The target is a YCII-related domain-containing protein from Cellulomonas, or possibly one domain of it. The site was a helical face with neighboring loops and a bit of strand, and the design was a 74-residue helical minibinder.

Target sequence: MTTPTTYTLLLWGDPDACDDLAAAYAAHERFAQECAARGHEILGGEELTSPTTARVLRVGAGGSEVTDGPFAELTEQLGGFYLVRTSDPEGLLRLAAPLVADEVGGGTLELRAVVAHGAGDEATAAQAGAVV

Starting binder: SEEDKIELRGTMREVVKLAVAVAHVDPDLEEEMDKTPKELQKVAKKYKNDLPKFLEEAEKIYNYLLPIYKELTQ

The two are predicted to dock like this:
Amino acid sequence: MTTPTTYTLLLWGDPDACDDLAAAYAAHERFAQECAARGHEILGGEELTSPTTARVLRVGAGGSEVTDGPFAELTEQLGGFYLVRTSDPEGLLRLAAPLVADEVGGGTLELRAVVAHGAGDEATAAQAGAVV
Amino acid sequence: SEEDKIELRGTMREVVKLAVAVAHVDPDLEEEMDKTPKELQKVAKKYKNDLPKFLEEAEKIYNYLLPIYKELTQ
């Protein structure tokens, strides 16, 4: 098991239902520290604004249209993500559980591998994730 | 406003990040640093409609923590 894979870790929930925002940020900081200690390389990640701030483009047979979000009425909405390189995705997922444990009714973590695009994807992913 | 919410969340995140970083570098300070998120949450609730006052209080906490972190990481 010598070749790590890049994964997206998607955090689904209701960001408006968070009772203790400061504790949530502390959990995210502890998660980042534990990732570094265990060899899970965080390449990027961001917290997203409310889905109601989204602009949504839909393309159909008659052309395209842009509307305000959210694009669908879902019980859970995408609140943020990490891009993580690891050779232990199950360990990463278990490590991340506290990130959604404090939300009302809990939340959902979704871990999906990024499709490889040949040599150099690592550098490209790091640049894409290097935002404030 | 949405802009105010974004700034409040960003400020809260930066102060909490510093407190967690201090606790990581010096585990003997972990119990004291765990009080920071609780205090910051109380300040945010108290001043949820007064962003300037929230920022003022958050800055005091940040300025208390920063020298501690810098000394530990020299």

All structures and binding effects here were computed rather than measured, so read them as predictions. Every substitution was in the binder, and each design was built on and compared with the best so far, which I call the baseline. Only improvements were carried forward.

## Design 1: positions 2 and 20

The substitutions were E to N at position 2 and V to H at position 20, both in helix 1. E2 had rested on target T53, and V20 on target A26 and E29. Swapping them in was predicted to leave a much weaker binder, with no reliable bound arrangement. Histidine may have been too bulky against the target helix, though neither change was tested alone.

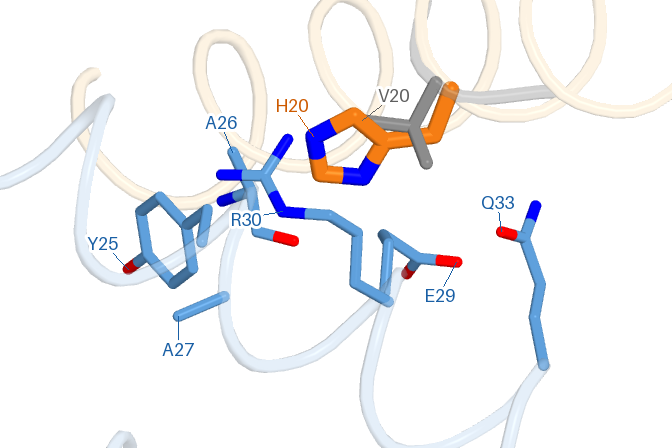
V to H at position 20, overlaid on the baseline pose, with the old side chain gray, the new one orange, and target residues including A26 and E29 blue. Each close-up shows one of several predicted models, with close polar atoms joined by dashes; the text goes by what most predictions agree on, which may be fewer bonds.

## Design 2: positions 51 and 53

L to I at position 51 and K to E at position 53 changed helix 3 residues that had no consistent target contact. With these in place, modeled binding was far worse. No convincing complex emerged, and the contacts did not explain why.

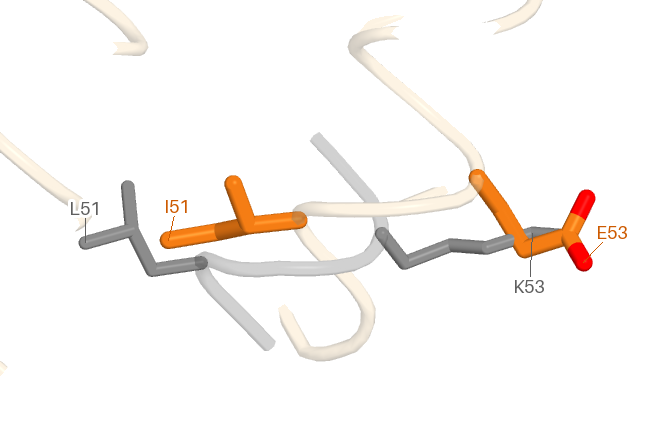
L to I at position 51 and K to E at position 53, with no target residue close enough to show.

## Design 3: positions 9 and 12

R to Y at position 9 came with M to Y at position 12. R9 had lain against target L21 and Y25, hydrogen bonding to Y25 and forming a salt bridge with E47. M12 had covered target L21, A22 and Y25. The calculations suggested far poorer binding, with no dependable placement. The charge pair was removed, and two rigid rings may have fitted badly where flexible chains had been.

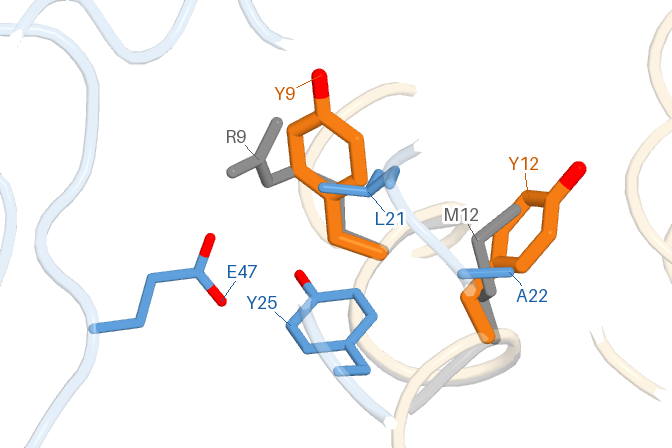
Tyrosines at positions 9 and 12, overlaid on the baseline pose near target L21, A22, Y25 and E47.

## Design 4: positions 9 and 45

R to V at position 9 replaced the partner of target E47, while K to R at position 45 changed a helix 2 residue that grazed target D19. This variant's predicted engagement faded sharply, and its position became uncertain. I suspect the valine, which has neither arginine's reach nor its charge, since the other change was conservative.

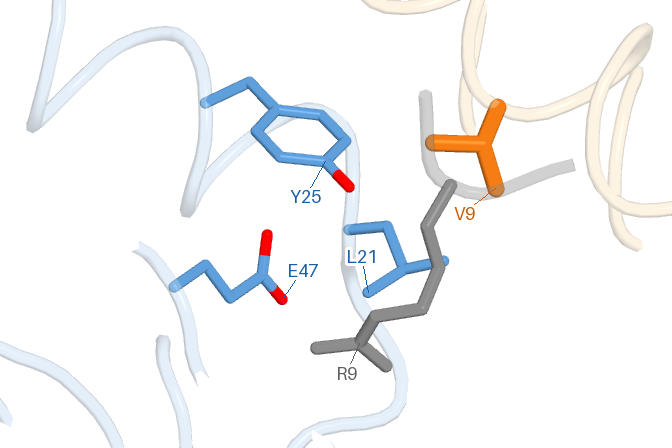
R to V at position 9, beside target L21, Y25 and E47.

## Design 5: positions 2, 9 and 16

This design combined E to D at position 2, R to V at position 9 and V to M at position 16. On the target, E2 had touched T53, R9 had reached L21, Y25 and E47, and V16 had sat on A22, Y25 and A26. The result was a steep decline in predicted binding, without a credible complex. Losing R9 may have sufficed, though methionine could also have crowded the target's alanines.

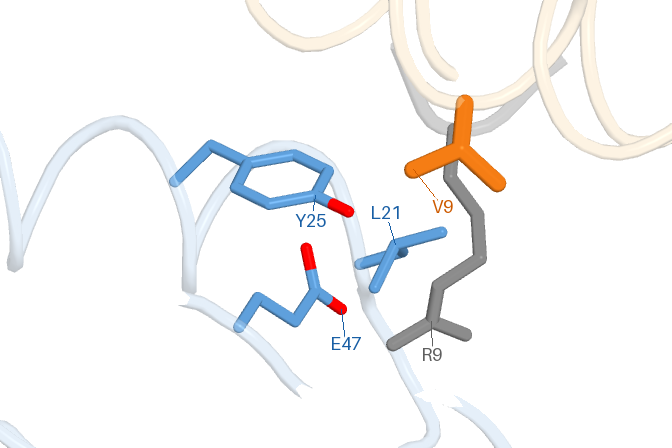
R to V at position 9, overlaid on the baseline pose near target L21, Y25 and E47.

## Design 6: positions 9, 24 and 37

Next came R to W at position 9, H to S at position 24 and P to V at position 37, whose target partners had included E47, Q33 and A22, respectively. The swaps left what was expected to be a much weaker binder, with no settled orientation. Tryptophan cannot supply a salt bridge, which was one possible cause among the three changes.

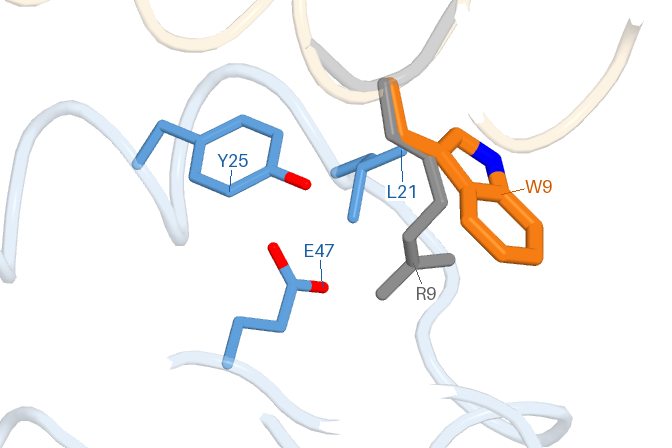
R to W at position 9, overlaid on the baseline pose near target L21, Y25 and E47.

## Design 7: positions 5, 24 and 37

The substitutions were K to E at position 5, H to E at position 24 and P to I at position 37. K5 had lacked a regular partner, H24 had touched target Q33, and P37, in helix 2, had touched target A22. With these in place, the model favored better binding, and this became the baseline.

E5 now lay against target T49 and hydrogen bonded to the backbone of S50. E24 added a hydrogen bond to target Q33, while I37 kept the A22 contact. Glutamate is a good hydrogen bond acceptor, so the pair plausibly secured both ends of helix 1, although no single substitution could be credited.

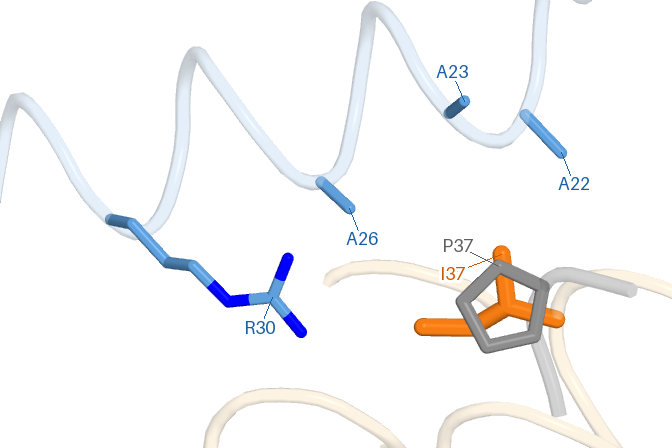
P to I at position 37, beside target A22, A23, A26 and R30.

## Design 8: positions 20 and 24

V to A at position 20 and E to D at position 24 shortened the side chain resting on target A26 and E29 and the one bonded to target Q33. The calculations suggested roughly unchanged binding, so the baseline stayed. Binder A20 retained only target E29, and D24 just brushed Q33. Apparently neither the lost packing nor that hydrogen bond was essential.

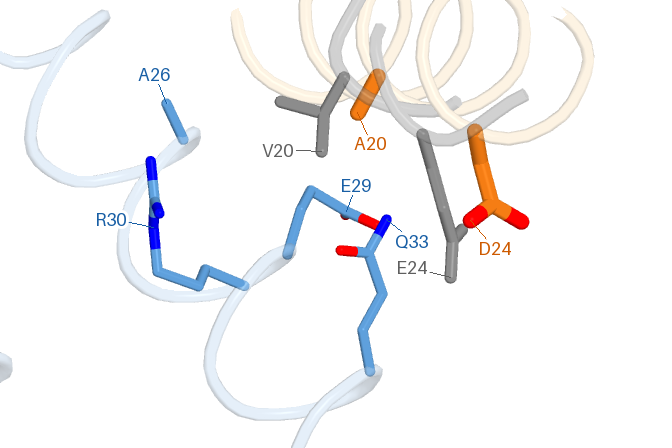
V to A at position 20 and E to D at position 24, facing target A26, E29, R30 and Q33.

## Design 9: positions 2 and 8

E to I at position 2 accompanied L to F at position 8. E2 had contacted target T53, while L8 had no lasting partner. Predicted engagement strengthened, and both substitutions entered the baseline.

I2 still rested on target T53 and F8 lightly touched target L21, although binder I6 lost its contact with target T49. Isoleucine may have suited threonine's methyl group, but these modest contact changes did not clearly explain the gain.

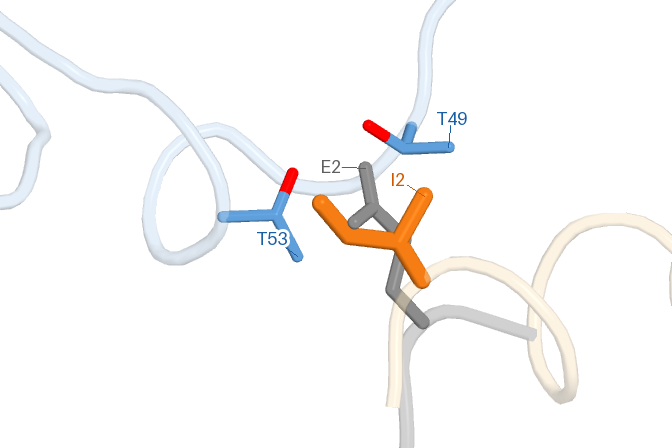
E to I at position 2, beside target T49 and T53.

## Design 10: positions 12 and 17

M to E at position 12 was paired with K to Y at position 17. M12 had covered target L21, A22 and Y25, and K17 had leaned on target E29. Introducing them brought a large drop in computed binding and no trustworthy complex. Burying a carboxylate against a nonpolar patch was probably costly, and removing a positive charge near E29 may have compounded it.

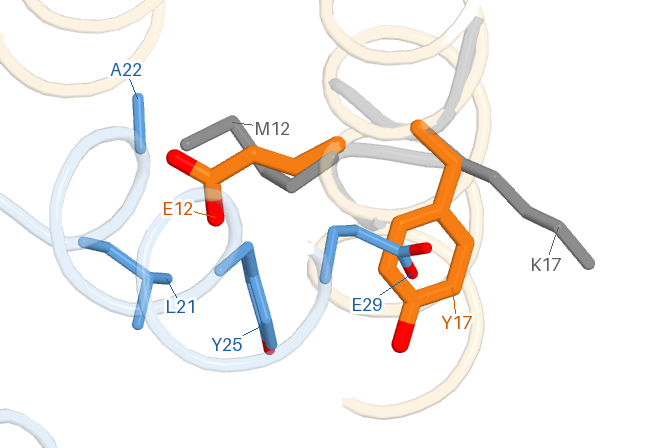
M to E at position 12 and K to Y at position 17, overlaid on the baseline pose near target L21, A22, Y25 and E29.

## Design 11: positions 5 and 9

E to K at position 5 came with R to V at position 9. E5 had engaged target T49 and S50, and R9 target L21 and E47. The swaps were predicted to leave a far weaker binder, which could not be placed reliably. Lysine cannot accept a hydrogen bond as glutamate does, and valine cannot form a salt bridge, so two polar links were probably lost together.

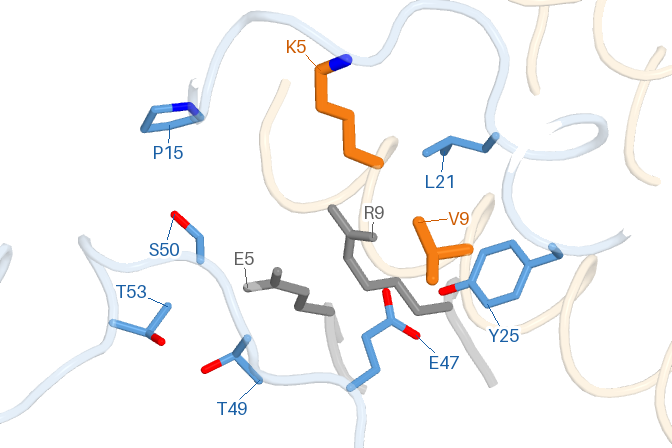
E to K at position 5 and R to V at position 9, near target L21, E47, T49 and S50.

## Design 12: positions 9 and 49

The substitutions were R to K at position 9 and N to D at position 49. R9 had touched target L21 and paired with E47, whereas N49 sat in a loop without a regular target partner. With both in place, modeled binding improved, and this became the baseline.

K9 only skimmed target L21, Y25 and E47, D49 stayed off the interface, and binder I6 regained target T49. The source of the gain was unclear. Still, lysine alone among the replacements tried at position 9 kept the positive charge, suggesting that charge near E47 mattered more than arginine's particular bonds.

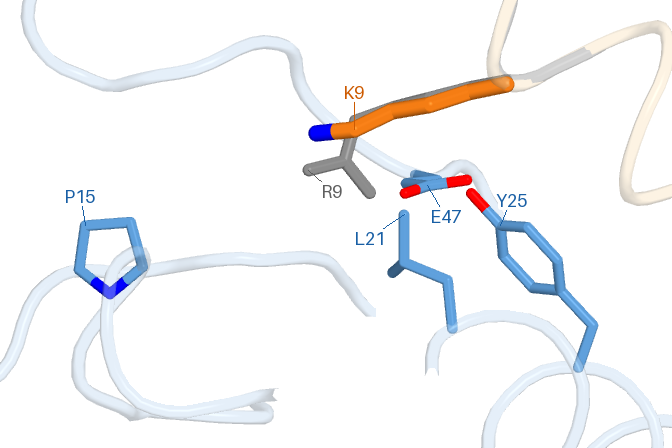
R to K at position 9, near target P15, L21, Y25 and E47.

## Design 13: positions 24 and 37

E to D at position 24 and I to L at position 37 changed the partners of target Q33 and A22. The calculations suggested about the same binding, and neither was kept. D24 touched Q33 without the hydrogen bond, and L37 grazed target A22 and A26. Both positions seemed tolerant of similar side chains.

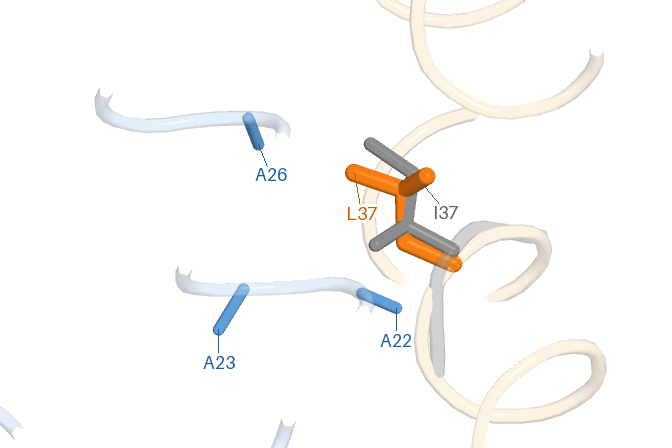
I to L at position 37, beside target A22, A23 and A26.

## Design 14: positions 12, 13 and 41

This design made M to W at position 12, R to M at position 13 and Q to Y at position 41. M12 had covered target L21, A22 and Y25, while R13 lay on Y25 and by now formed a salt bridge with target E47. Q41, in helix 2, had touched target D20 and hydrogen bonded to the backbone of D19, L21 and A22.

Predicted engagement fell away sharply, leaving no clear binding mode. Crowding by the rings and the loss of polar bonds were both plausible causes.

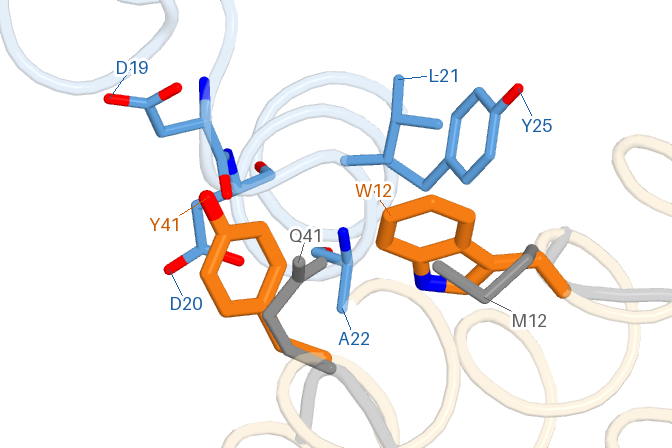
Q to Y at position 41 and M to W at position 12, overlaid on the baseline pose near target D19 through A22 and Y25.

## Design 15: positions 1 and 13

S to G at position 1 accompanied R to M at position 13. S1 had no stable target contact, while R13 had held target Y25 and E47. Together they brought a large decline in predicted binding, with no reliable complex. Position 13 was the likelier cause, because methionine can lie against a tyrosine but cannot pair with a glutamate.

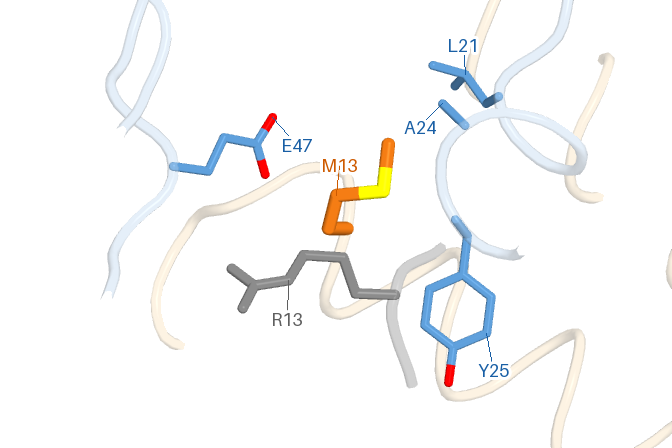
R to M at position 13, near target L21, A24, Y25 and E47.

## Design 16: positions 5 and 8

E to D at position 5 came with F to W at position 8. E5 had contacted target T49 and bonded to the S50 backbone, and F8 had brushed target L21. The swaps left a binder predicted to be weaker. D5 made only glancing contact, without the hydrogen bond, and W8 had no consistent partner. Aspartate, one carbon shorter, probably could not reach as well.

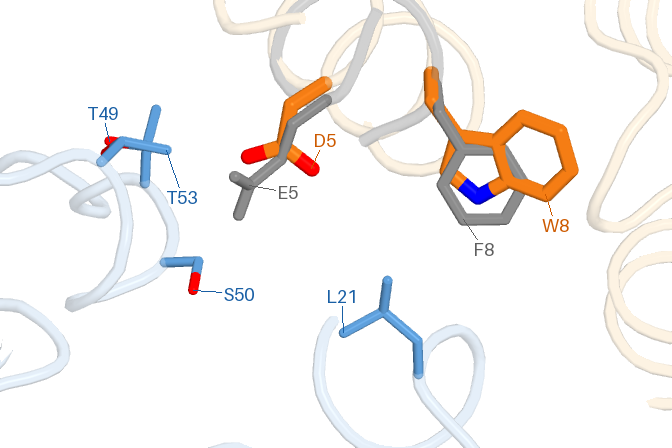
E to D at position 5 and F to W at position 8, near target L21, T49, S50 and T53.

## Design 17: positions 13 and 41

R to M at position 13 was combined with Q to F at position 41. R13 had engaged target Y25 and E47, and Q41 the target backbone at D19, L21 and A22. With these in place, modeled binding was far worse and the placement unresolved. Phenylalanine cannot reproduce glutamine's hydrogen bonds, but losing R13 might have been enough by itself.

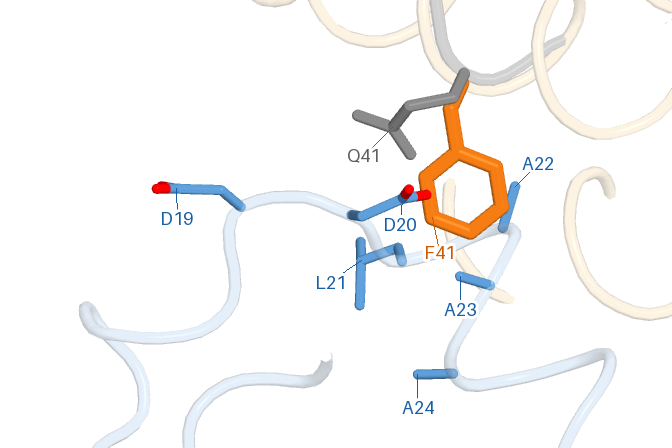
Q to F at position 41, overlaid on the baseline pose near target D19 through A24.

## Design 18: positions 2, 8 and 37

The substitutions were I to N at position 2, F to Y at position 8 and I to M at position 37. The old residues had met target T53, L21 (lightly) and A22, respectively. The calculations suggested essentially unchanged binding, and the baseline stayed.

N2 kept target T53, Y8 settled against L21, and M37 shifted to A26. The tolerance of N2 here hinted that histidine had been the problem in design 1, although the backgrounds differed.

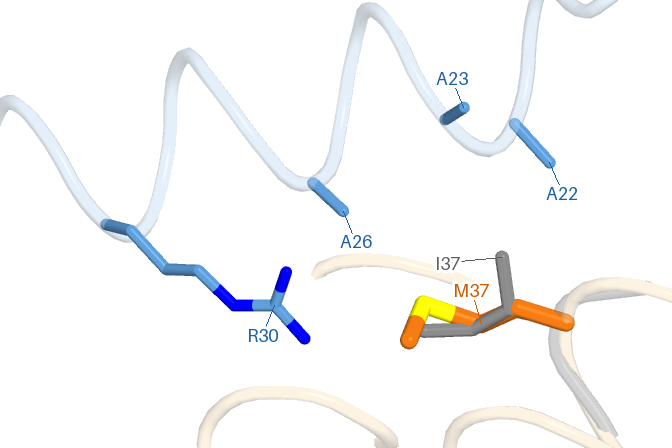
I to M at position 37, beside target A22, A23, A26 and R30.

## Design 19: positions 2, 5 and 24

I to V at position 2, E to L at position 5 and E to K at position 24 altered the contact with target T53 and the hydrogen bonds to target S50 and Q33. Predicted engagement faded greatly, with no dependable complex. Leucine's side chain cannot hydrogen bond, and lysine may have been unwelcome near target R30, but the effects could not be separated.

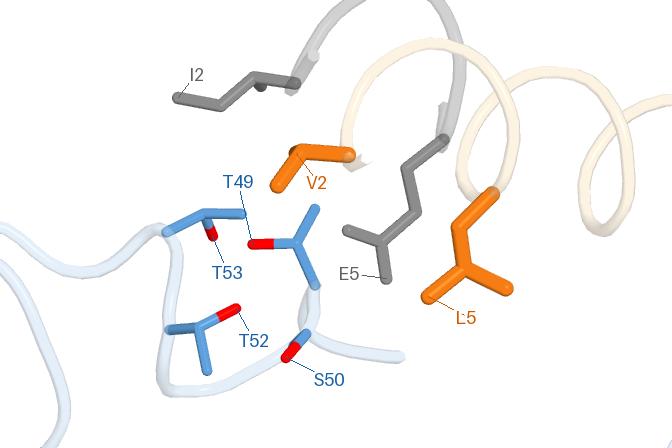
E to L at position 5 and I to V at position 2, near target T49, S50, T52 and T53.

## The resulting binder

Design 12 was the overall best, with far better predicted binding than the start. It carried E5, E24 and I37 from design 7, I2 and F8 from design 9, and its own K9 and D49.

Final binder: SIEDEIEFKGTMREVVKLAVAVAEVDPDLEEEMDKTIKELQKVAKKYKDDLPKFLEEAEKIYNYLLPIYKELTQ

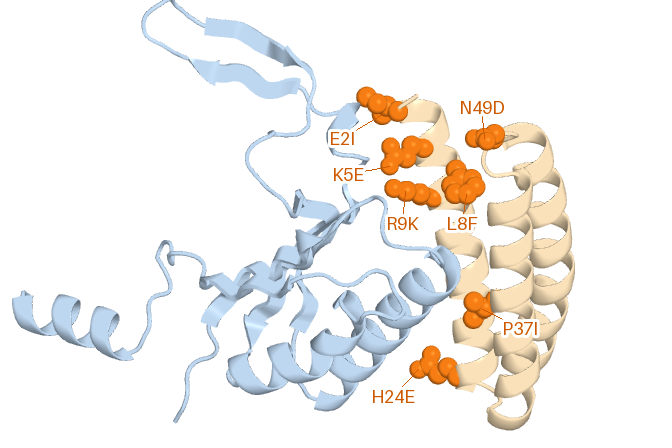
The whole final complex, with the target pale blue, the binder pale orange, and side chains that differ from the start as orange spheres.

Because substitutions always came in groups, preferences at single positions remain inferences. The predictions favored a nonpolar center on helix 1, with M12 and V16 covering target L21, A22, Y25 and A26, followed by K17 and a small residue at position 20 against target E29. They also favored positive side chains near target E47, with lysine or arginine at position 9 and arginine at 13.

Around that center, the favored binder used E5 to reach the target S50 backbone, Q41 to bond to the target backbone at D19, L21 and A22, and D34 to form a salt bridge with target R30. Position 24 accepted either acidic residue, and positions 2, 8 and 37 allowed some variety.

The predictions argued against removing the positive charge at 9 or 13, shortening or replacing the glutamate at 5, putting an acid at 12 or a lysine at 24, and placing aromatic rings at 12, 20 or 41.